Side chain by side chain: a minibinder for a WYL domain-containing protein

The target is a WYL domain-containing protein from Desmospora: MIDETLRQAIRQEVPVQMIYLDQKGCITQRWVRVQSISRADILVYCLHKRAYRRFKRERVLAAALEDWSFSRCGMTGSTGMIGVD

The starting design is a 68-residue minibinder: PSEEEEWRIYSKRIKEMSKKVIKRGSPEQKRLAKQFLKMVEEAEGPEDISKGFLILAITFLDRVLKEL

Co-folded model of the target and the binder:
């Protein structure tokens, strides 16, 4: 699930790649470090923008742990660290 | 299969799934699927959209289709 992926990213201190729906309704590609998770929001550090942002949890369409490189040696990226709602 | 071939396979799958959502989805789902379709149609390769992002997109679209 997305929430489980985000919590694991915090615990393991690894970046997340996500599909995020911005305020204009546009699909965007985001590469972030998740700092905290609240009921409606997540606090992230955007690696591309090099800035802290608050993302709406409902606008996170999918997420995966990025550092583990998908499908190499059975890392979390290949075995279910991808979450969607 | 080469990295380029895998990328094309995933891109083609997103196109197919997006067209199904455009046909059967709600207005909001159709709007999102049209964006995915446009993104992959305009992409020239992994430098525009990574394989990782394509896999995320497939995962999301698969969930939408299962809800229809």
């Amino acid at each position: 699930m997305i929430d489980e992926t985000l919590r694991q990213a915090i615990r393991q201190e690894v970046p997340v790649q996500m599909i995020y729906l911005d305020q204009k309704g546009c699909i965007t590609q985001r590469w972030v470090r998740v700092q905290s998770i609240s009921r409606a929001d997540i606090l992230v550090y955007c690696l591309h923008k090099r800035a802290y942002r608050r993302f709406k949890r409902e606008r996170v369409l999918a997420a995966a742990l990025e550092d583990w490189s998908f499908s190499r040696c059975g890392m979390t990226g290949s075995t279910g660290m991808i979450g969607v709602d | 299969p080469s990295e380029e071939e895998e990328w094309r396979i995933y891109s083609k799958r997103i196109k197919e799934m997006s067209k199904k959502v455009i046909k059967r989805g709600s207005p909001e789902q159709k709007r999102l699927a049209k964006q995915f379709l446009k993104m992959v149609e305009e992409a020239e390769g992994p430098e525009d959209i990574s394989k990782g992002f394509l896999i995320l997109a497939i995962t999301f679209l698969d969930r939408v289709l299962k809800e229809l």

All structures and outcomes here come from computation, not from experiment.

What is the predicted consequence of L32→D, which replaces a leucine in the binder's second helix that rests against the target's I27? Probably much weaker engagement. The mutant cannot be placed on the target with confidence, so there are no new contacts to read. A likely reason is that aspartate brings a charge, costly to strip of water, up against a purely hydrocarbon side chain. The starting design remains the template, the best design so far and the one each new mutant is made from and compared with.

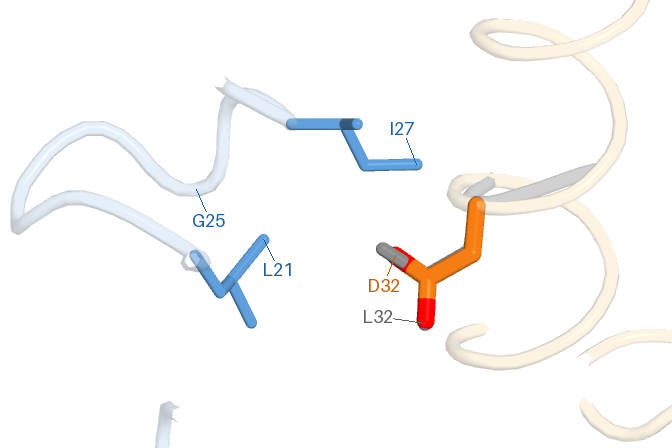
L32→D laid onto the earlier pose near target L21, G25 and I27, with the old side chain in gray, the new one in orange and target residues in blue. Here and below, any dashes link polar atoms that lie close in one sampled model; the text follows the consensus of the predictions, so the two can differ.

Binder Q35, on the same helix, hydrogen bonds to the backbone of target G25 and I27 and lies against C26 and I27. Is the Q35→N mutant predicted to be a poorer binder than the template? Yes, far poorer. Asparagine keeps the bond to G25 and still touches I27, but loses the I27 backbone bond and the contact with C26. Elsewhere, binder M39 leaves I27, binder L56 leaves A64, and binder S50 switches its hydrogen bond from Q17 to Q29. The same amide on a chain one carbon shorter apparently lacks the reach.

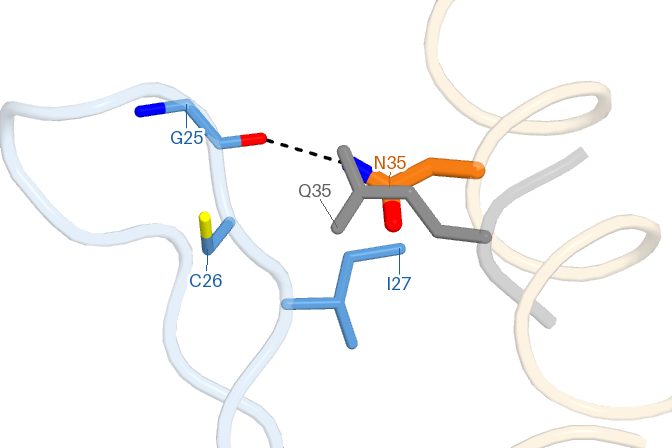
Q35→N with target G25, C26 and I27.

Is Q35→Y, which puts an aromatic ring in place of that backbone-bonding glutamine, likely to strengthen binding? No, it probably weakens it greatly, and no reliable pose emerges. Tyrosine can hydrogen bond, but its hydroxyl sits at the end of a rigid ring and presumably cannot stand in for the amide.

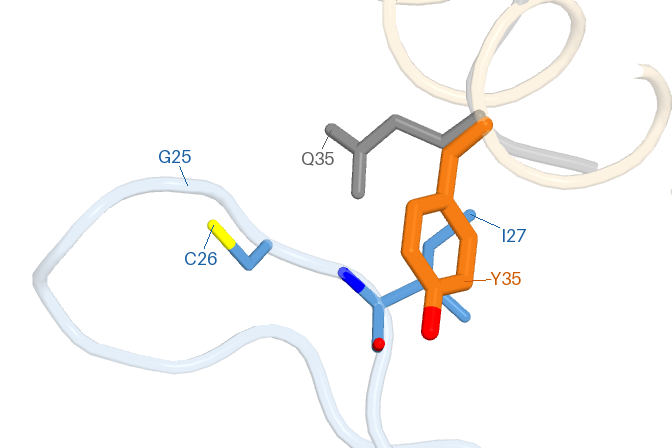
Q35→Y laid onto the earlier pose beside target G25, C26 and I27.

Binder T59, in the third helix, touches target I82 and V84. Should we expect T59→M to leave binding intact, or change it? Change it, for the better, and this mutant becomes the template. The methionine itself only grazes target A63, but the binder shifts on the target. Binder F53 gains contact with I27 and binder R63 bonds to the backbone of L61, while Q35 loses C26 and S50 loses its bond to Q17. The benefit may come from this reseating, or from methionine suiting a helix better than threonine does. Its own contacts explain little.

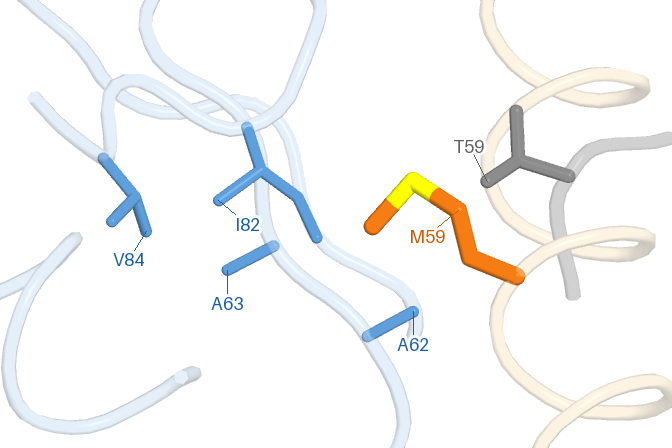
T59→M with target A62, A63, I82 and V84.

Binder L56 nestles among target Q17, M18 and I19 on one stretch of strand and A62, A63 and A64 on another. What does L56→F do to predicted engagement? It probably makes it much weaker, and the model finds no convincing placement. Phenylalanine is hydrophobic too, so the trouble is more likely shape: a broad, flat ring may not fit where leucine is so closely surrounded.

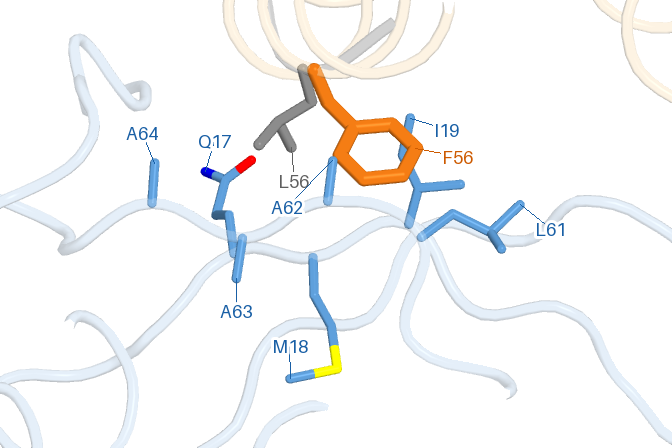
L56→F laid onto the earlier pose among target Q17, M18, I19, L61, A62, A63 and A64.

In the template, binder F53 lies across target I19, I27 and Q29. Is the F53→I mutant expected to bind more poorly? Yes, by a wide margin. The pose moves, and isoleucine touches Q17 and Q29 but neither target isoleucine. Binder L32 also comes off I27, though Q35 regains C26. A shorter side chain that branches close to the backbone seems unable to cover the hydrophobic surface that the ring did.

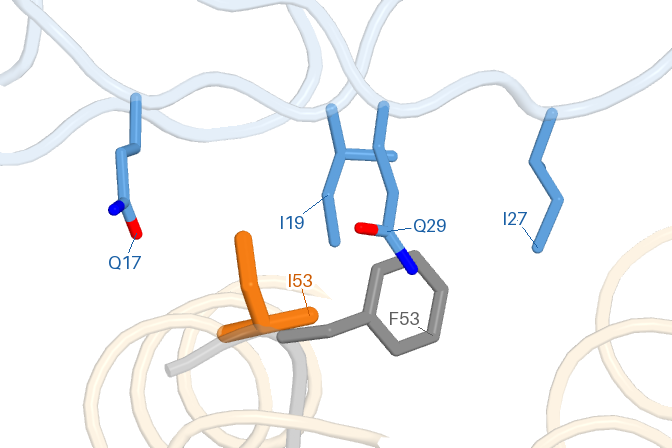
F53→I with target Q17, I19, I27 and Q29.

Is L56→N likely to strengthen binding, by placing a polar group of about leucine's size between the target's Q17 to I19 and A62 to A64? No, the prediction is much weaker binding. Asparagine does hydrogen bond to the backbone of Q17 and A63, and it touches I19, A62 and A63. But contact with M18 and A64 goes, and binder L32 loses target L21. New hydrogen bonds need not be a net gain: these probably just replace bonds to water, while leucine's hydrophobic burial is given up.

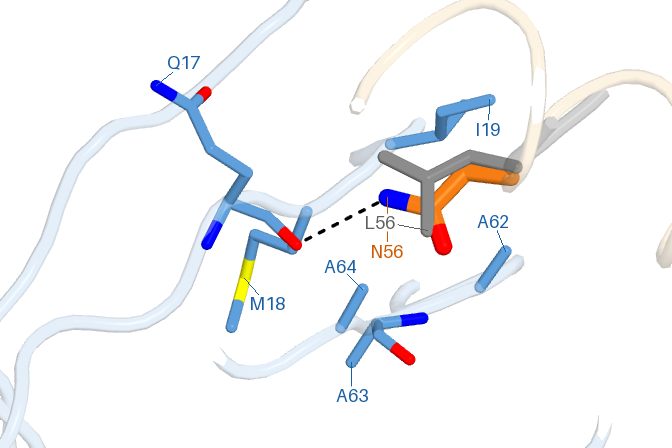
L56→N with target Q17, M18, I19, A62, A63 and A64.

Binder F36 reaches from the second helix to target I19 and I27. Should we expect binding to survive F36→R unchanged? No, expect a large change for the worse, with no dependable pose. Arginine's charged tip would face two isoleucines that offer it nothing to pair with, which probably accounts for the loss.

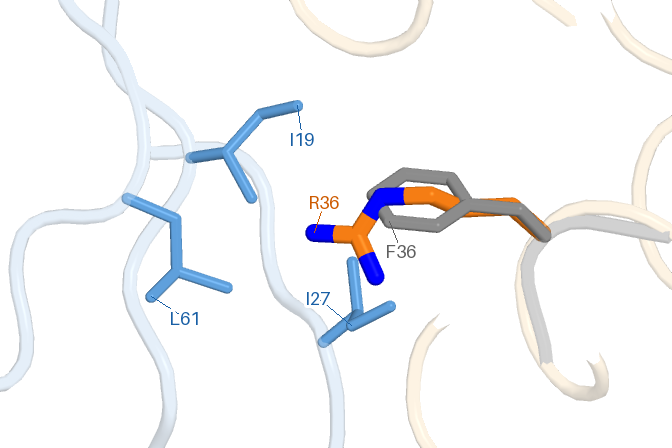
F36→R laid onto the earlier pose near target I19, I27 and L61.

What is the predicted effect of F53→L, which swaps the ring over target I19, I27 and Q29 for a leucine? Probably weaker engagement, though the drop is smaller than with isoleucine. The binder shifts, and leucine holds on to I19 and Q29 but misses I27. Branching farther from the backbone may let it mimic part of the ring without spanning the whole patch.

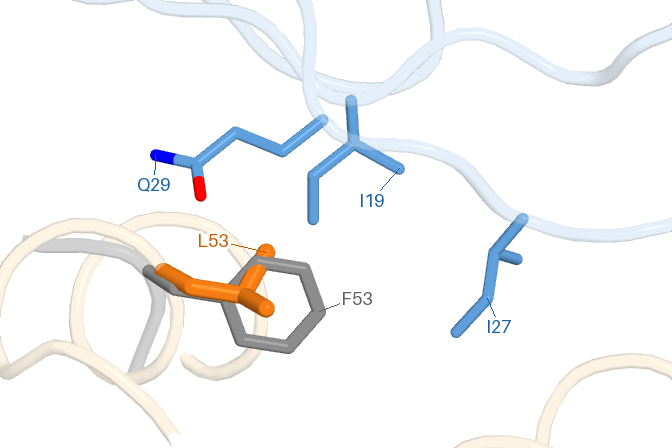
F53→L with target I19, I27 and Q29.

With M59 in place, binder Q35 still bonds to the backbone of target G25 and I27. Is Q35→Y predicted to make a poorer binder on this template? Yes, a poorer one. This time there is a pose, though a shifted one, in which tyrosine leans on I27 and makes neither backbone bond. Binder I55 picks up target F70, while L56 loses A64. Ring contact seems an inadequate substitute for glutamine's hydrogen bonds.

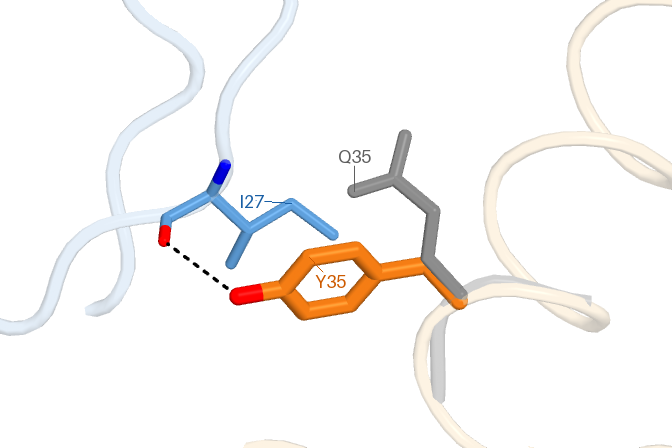
Q35→Y beside target I27, with the old binder laid onto the new pose.

Is F53→W, a larger aromatic in the place where phenylalanine meets target I19, I27 and Q29, likely to strengthen binding? No, it probably weakens it sharply. Tryptophan touches the same residues, so the contacts alone do not explain the result. The pose does move, which suggests that the extra bulk pushes the binder out of its preferred seat.

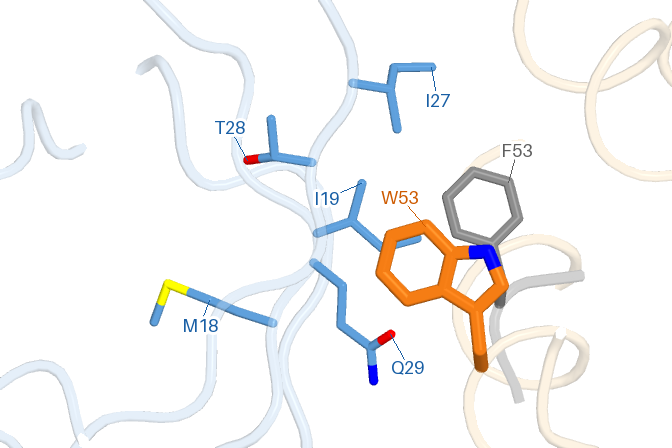
F53→W with target M18, I19, I27, T28 and Q29.

Should we expect F53→S, which puts a small hydroxyl side chain over the same I19, I27 and Q29 patch, to preserve binding or alter it? Alter it, very much for the worse. No trustworthy complex is predicted. Serine presumably leaves the patch uncovered, and with the other replacements here it points to a site that needs both phenylalanine's hydrophobicity and its dimensions.

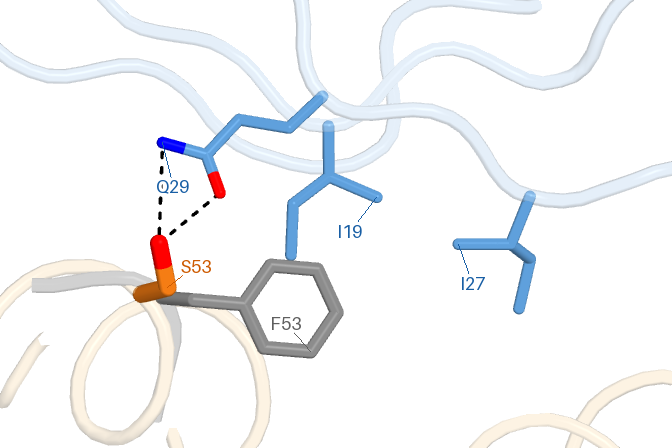
F53→S with target I19, I27 and Q29.

What should happen to engagement with F36→N, a neutral amide in place of the ring that touches target I19 and I27? It probably becomes far weaker, again without a confident placement. Since uncharged asparagine fares badly just as arginine does, the shared problem is likely the loss of a large nonpolar surface against the two isoleucines.

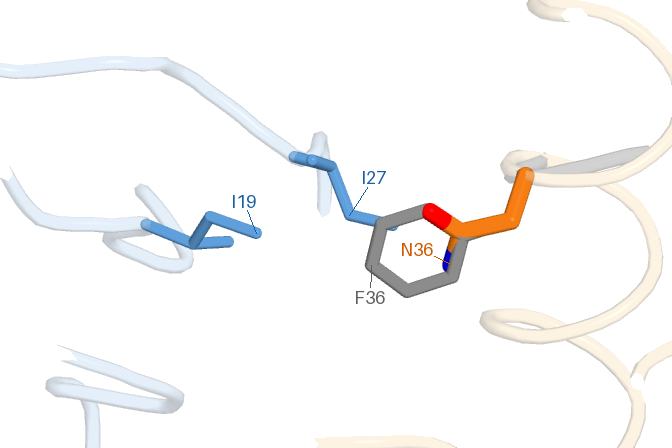
F36→N laid onto the earlier pose near target I19 and I27.

Binder M39, a helical turn beyond F36, only brushes target I27 in the template. Is the M39→R mutant predicted to be a poorer binder? No, a better one, and it becomes the template, carrying M59 with it. Arginine lies against I27 and hydrogen bonds to its backbone, although binder L32 loses contact with that residue. Unlike F36, this position had little packing to give up, and the long side chain can plausibly offer its hydrocarbon stem to the isoleucine and its polar tip to the backbone.

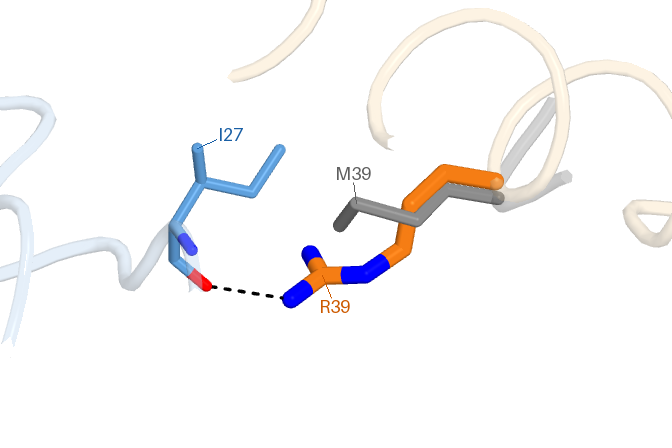
M39→R with target I27.

Is Q35→R likely to strengthen binding, with arginine replacing the glutamine that bonds to the backbone of target G25 and I27? No, it probably weakens it severely. The new arginine touches I27 but makes neither bond. Its binder neighbors suffer too: R31 loses its hydrogen bond and contact with G25, and R39 no longer packs against I27. As with asparagine and tyrosine, glutamine's bonding geometry seems hard to reproduce, and crowding a positive charge between two arginines may add to the cost.

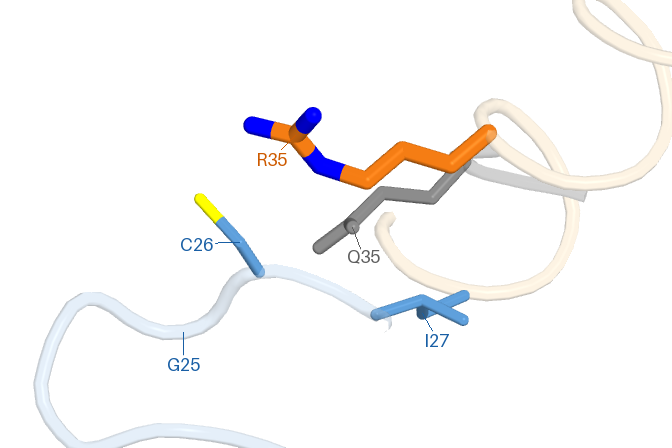
Q35→R with target G25, C26 and I27.

Binder F60, in the third helix, sits against target L61. Should we expect F60→M to leave binding as it is, or change it? Change it, and considerably for the worse. Methionine still touches L61, and binder F53 gains a hydrogen bond from its backbone to Q17, but both F53 and R39 lose their packing against I27. The rigid ring may brace the binder in a way that a flexible chain cannot, so that the effect shows up elsewhere in the interface.

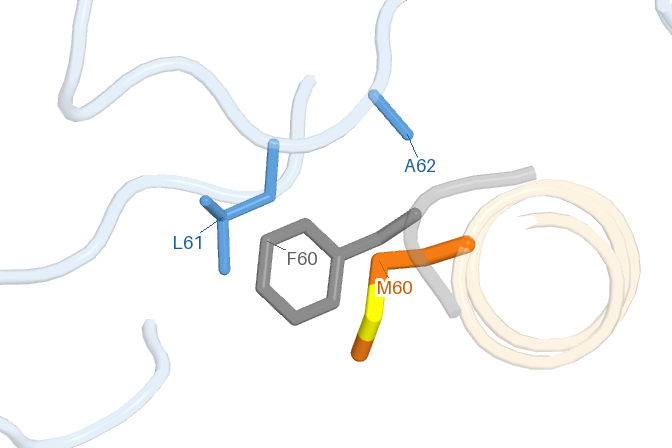
F60→M with target L61 and A62.

The best design overall carries T59→M and M39→R. It is predicted to bind better than the starting design, and its interface is modelled with confidence: PSEEEEWRIYSKRIKEMSKKVIKRGSPEQKRLAKQFLKRVEEAEGPEDISKGFLILAIMFLDRVLKEL

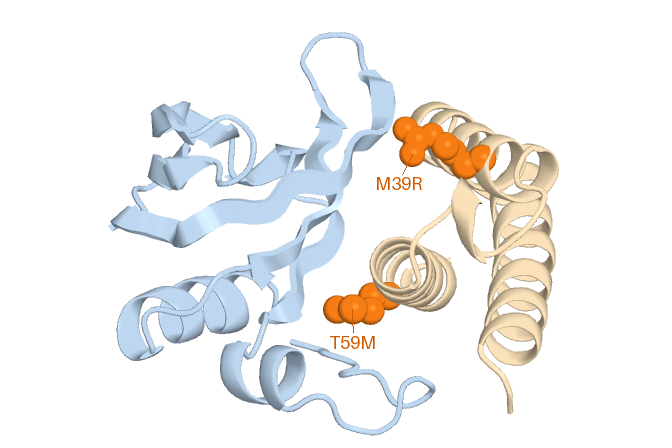
The whole final complex, with the target in pale blue, the binder in pale orange and the side chains that differ from the start as orange spheres.

The predictions favor a binder that covers the target's strands with closely fitted hydrophobic side chains. Binder F36 and F53 lie over target I19 and I27, L56 fits between Q17 to I19 and A62 and A63, and F60 and L32 meet L61 and L21. Keeping these nonpolar is not always enough, since isoleucine, leucine or tryptophan at 53, phenylalanine at 56 and methionine at 60 all lower predicted binding. The polar or charged replacements tried at 32, 36, 53 and 56 are also to be avoided, even when they add hydrogen bonds.

Alongside that patch, the predictions favor polar side chains that can reach the target's backbone. Binder Q35 bonds to G25 and I27 and is preferred to asparagine, tyrosine or arginine, while R31 bonds to G25, R39 to I27 and R63 to L61. Methionine is favored over threonine at 59, though probably for indirect reasons. Both predicted gains come from positions near the margin of the interface, with the hydrophobic core and Q35 left as they are.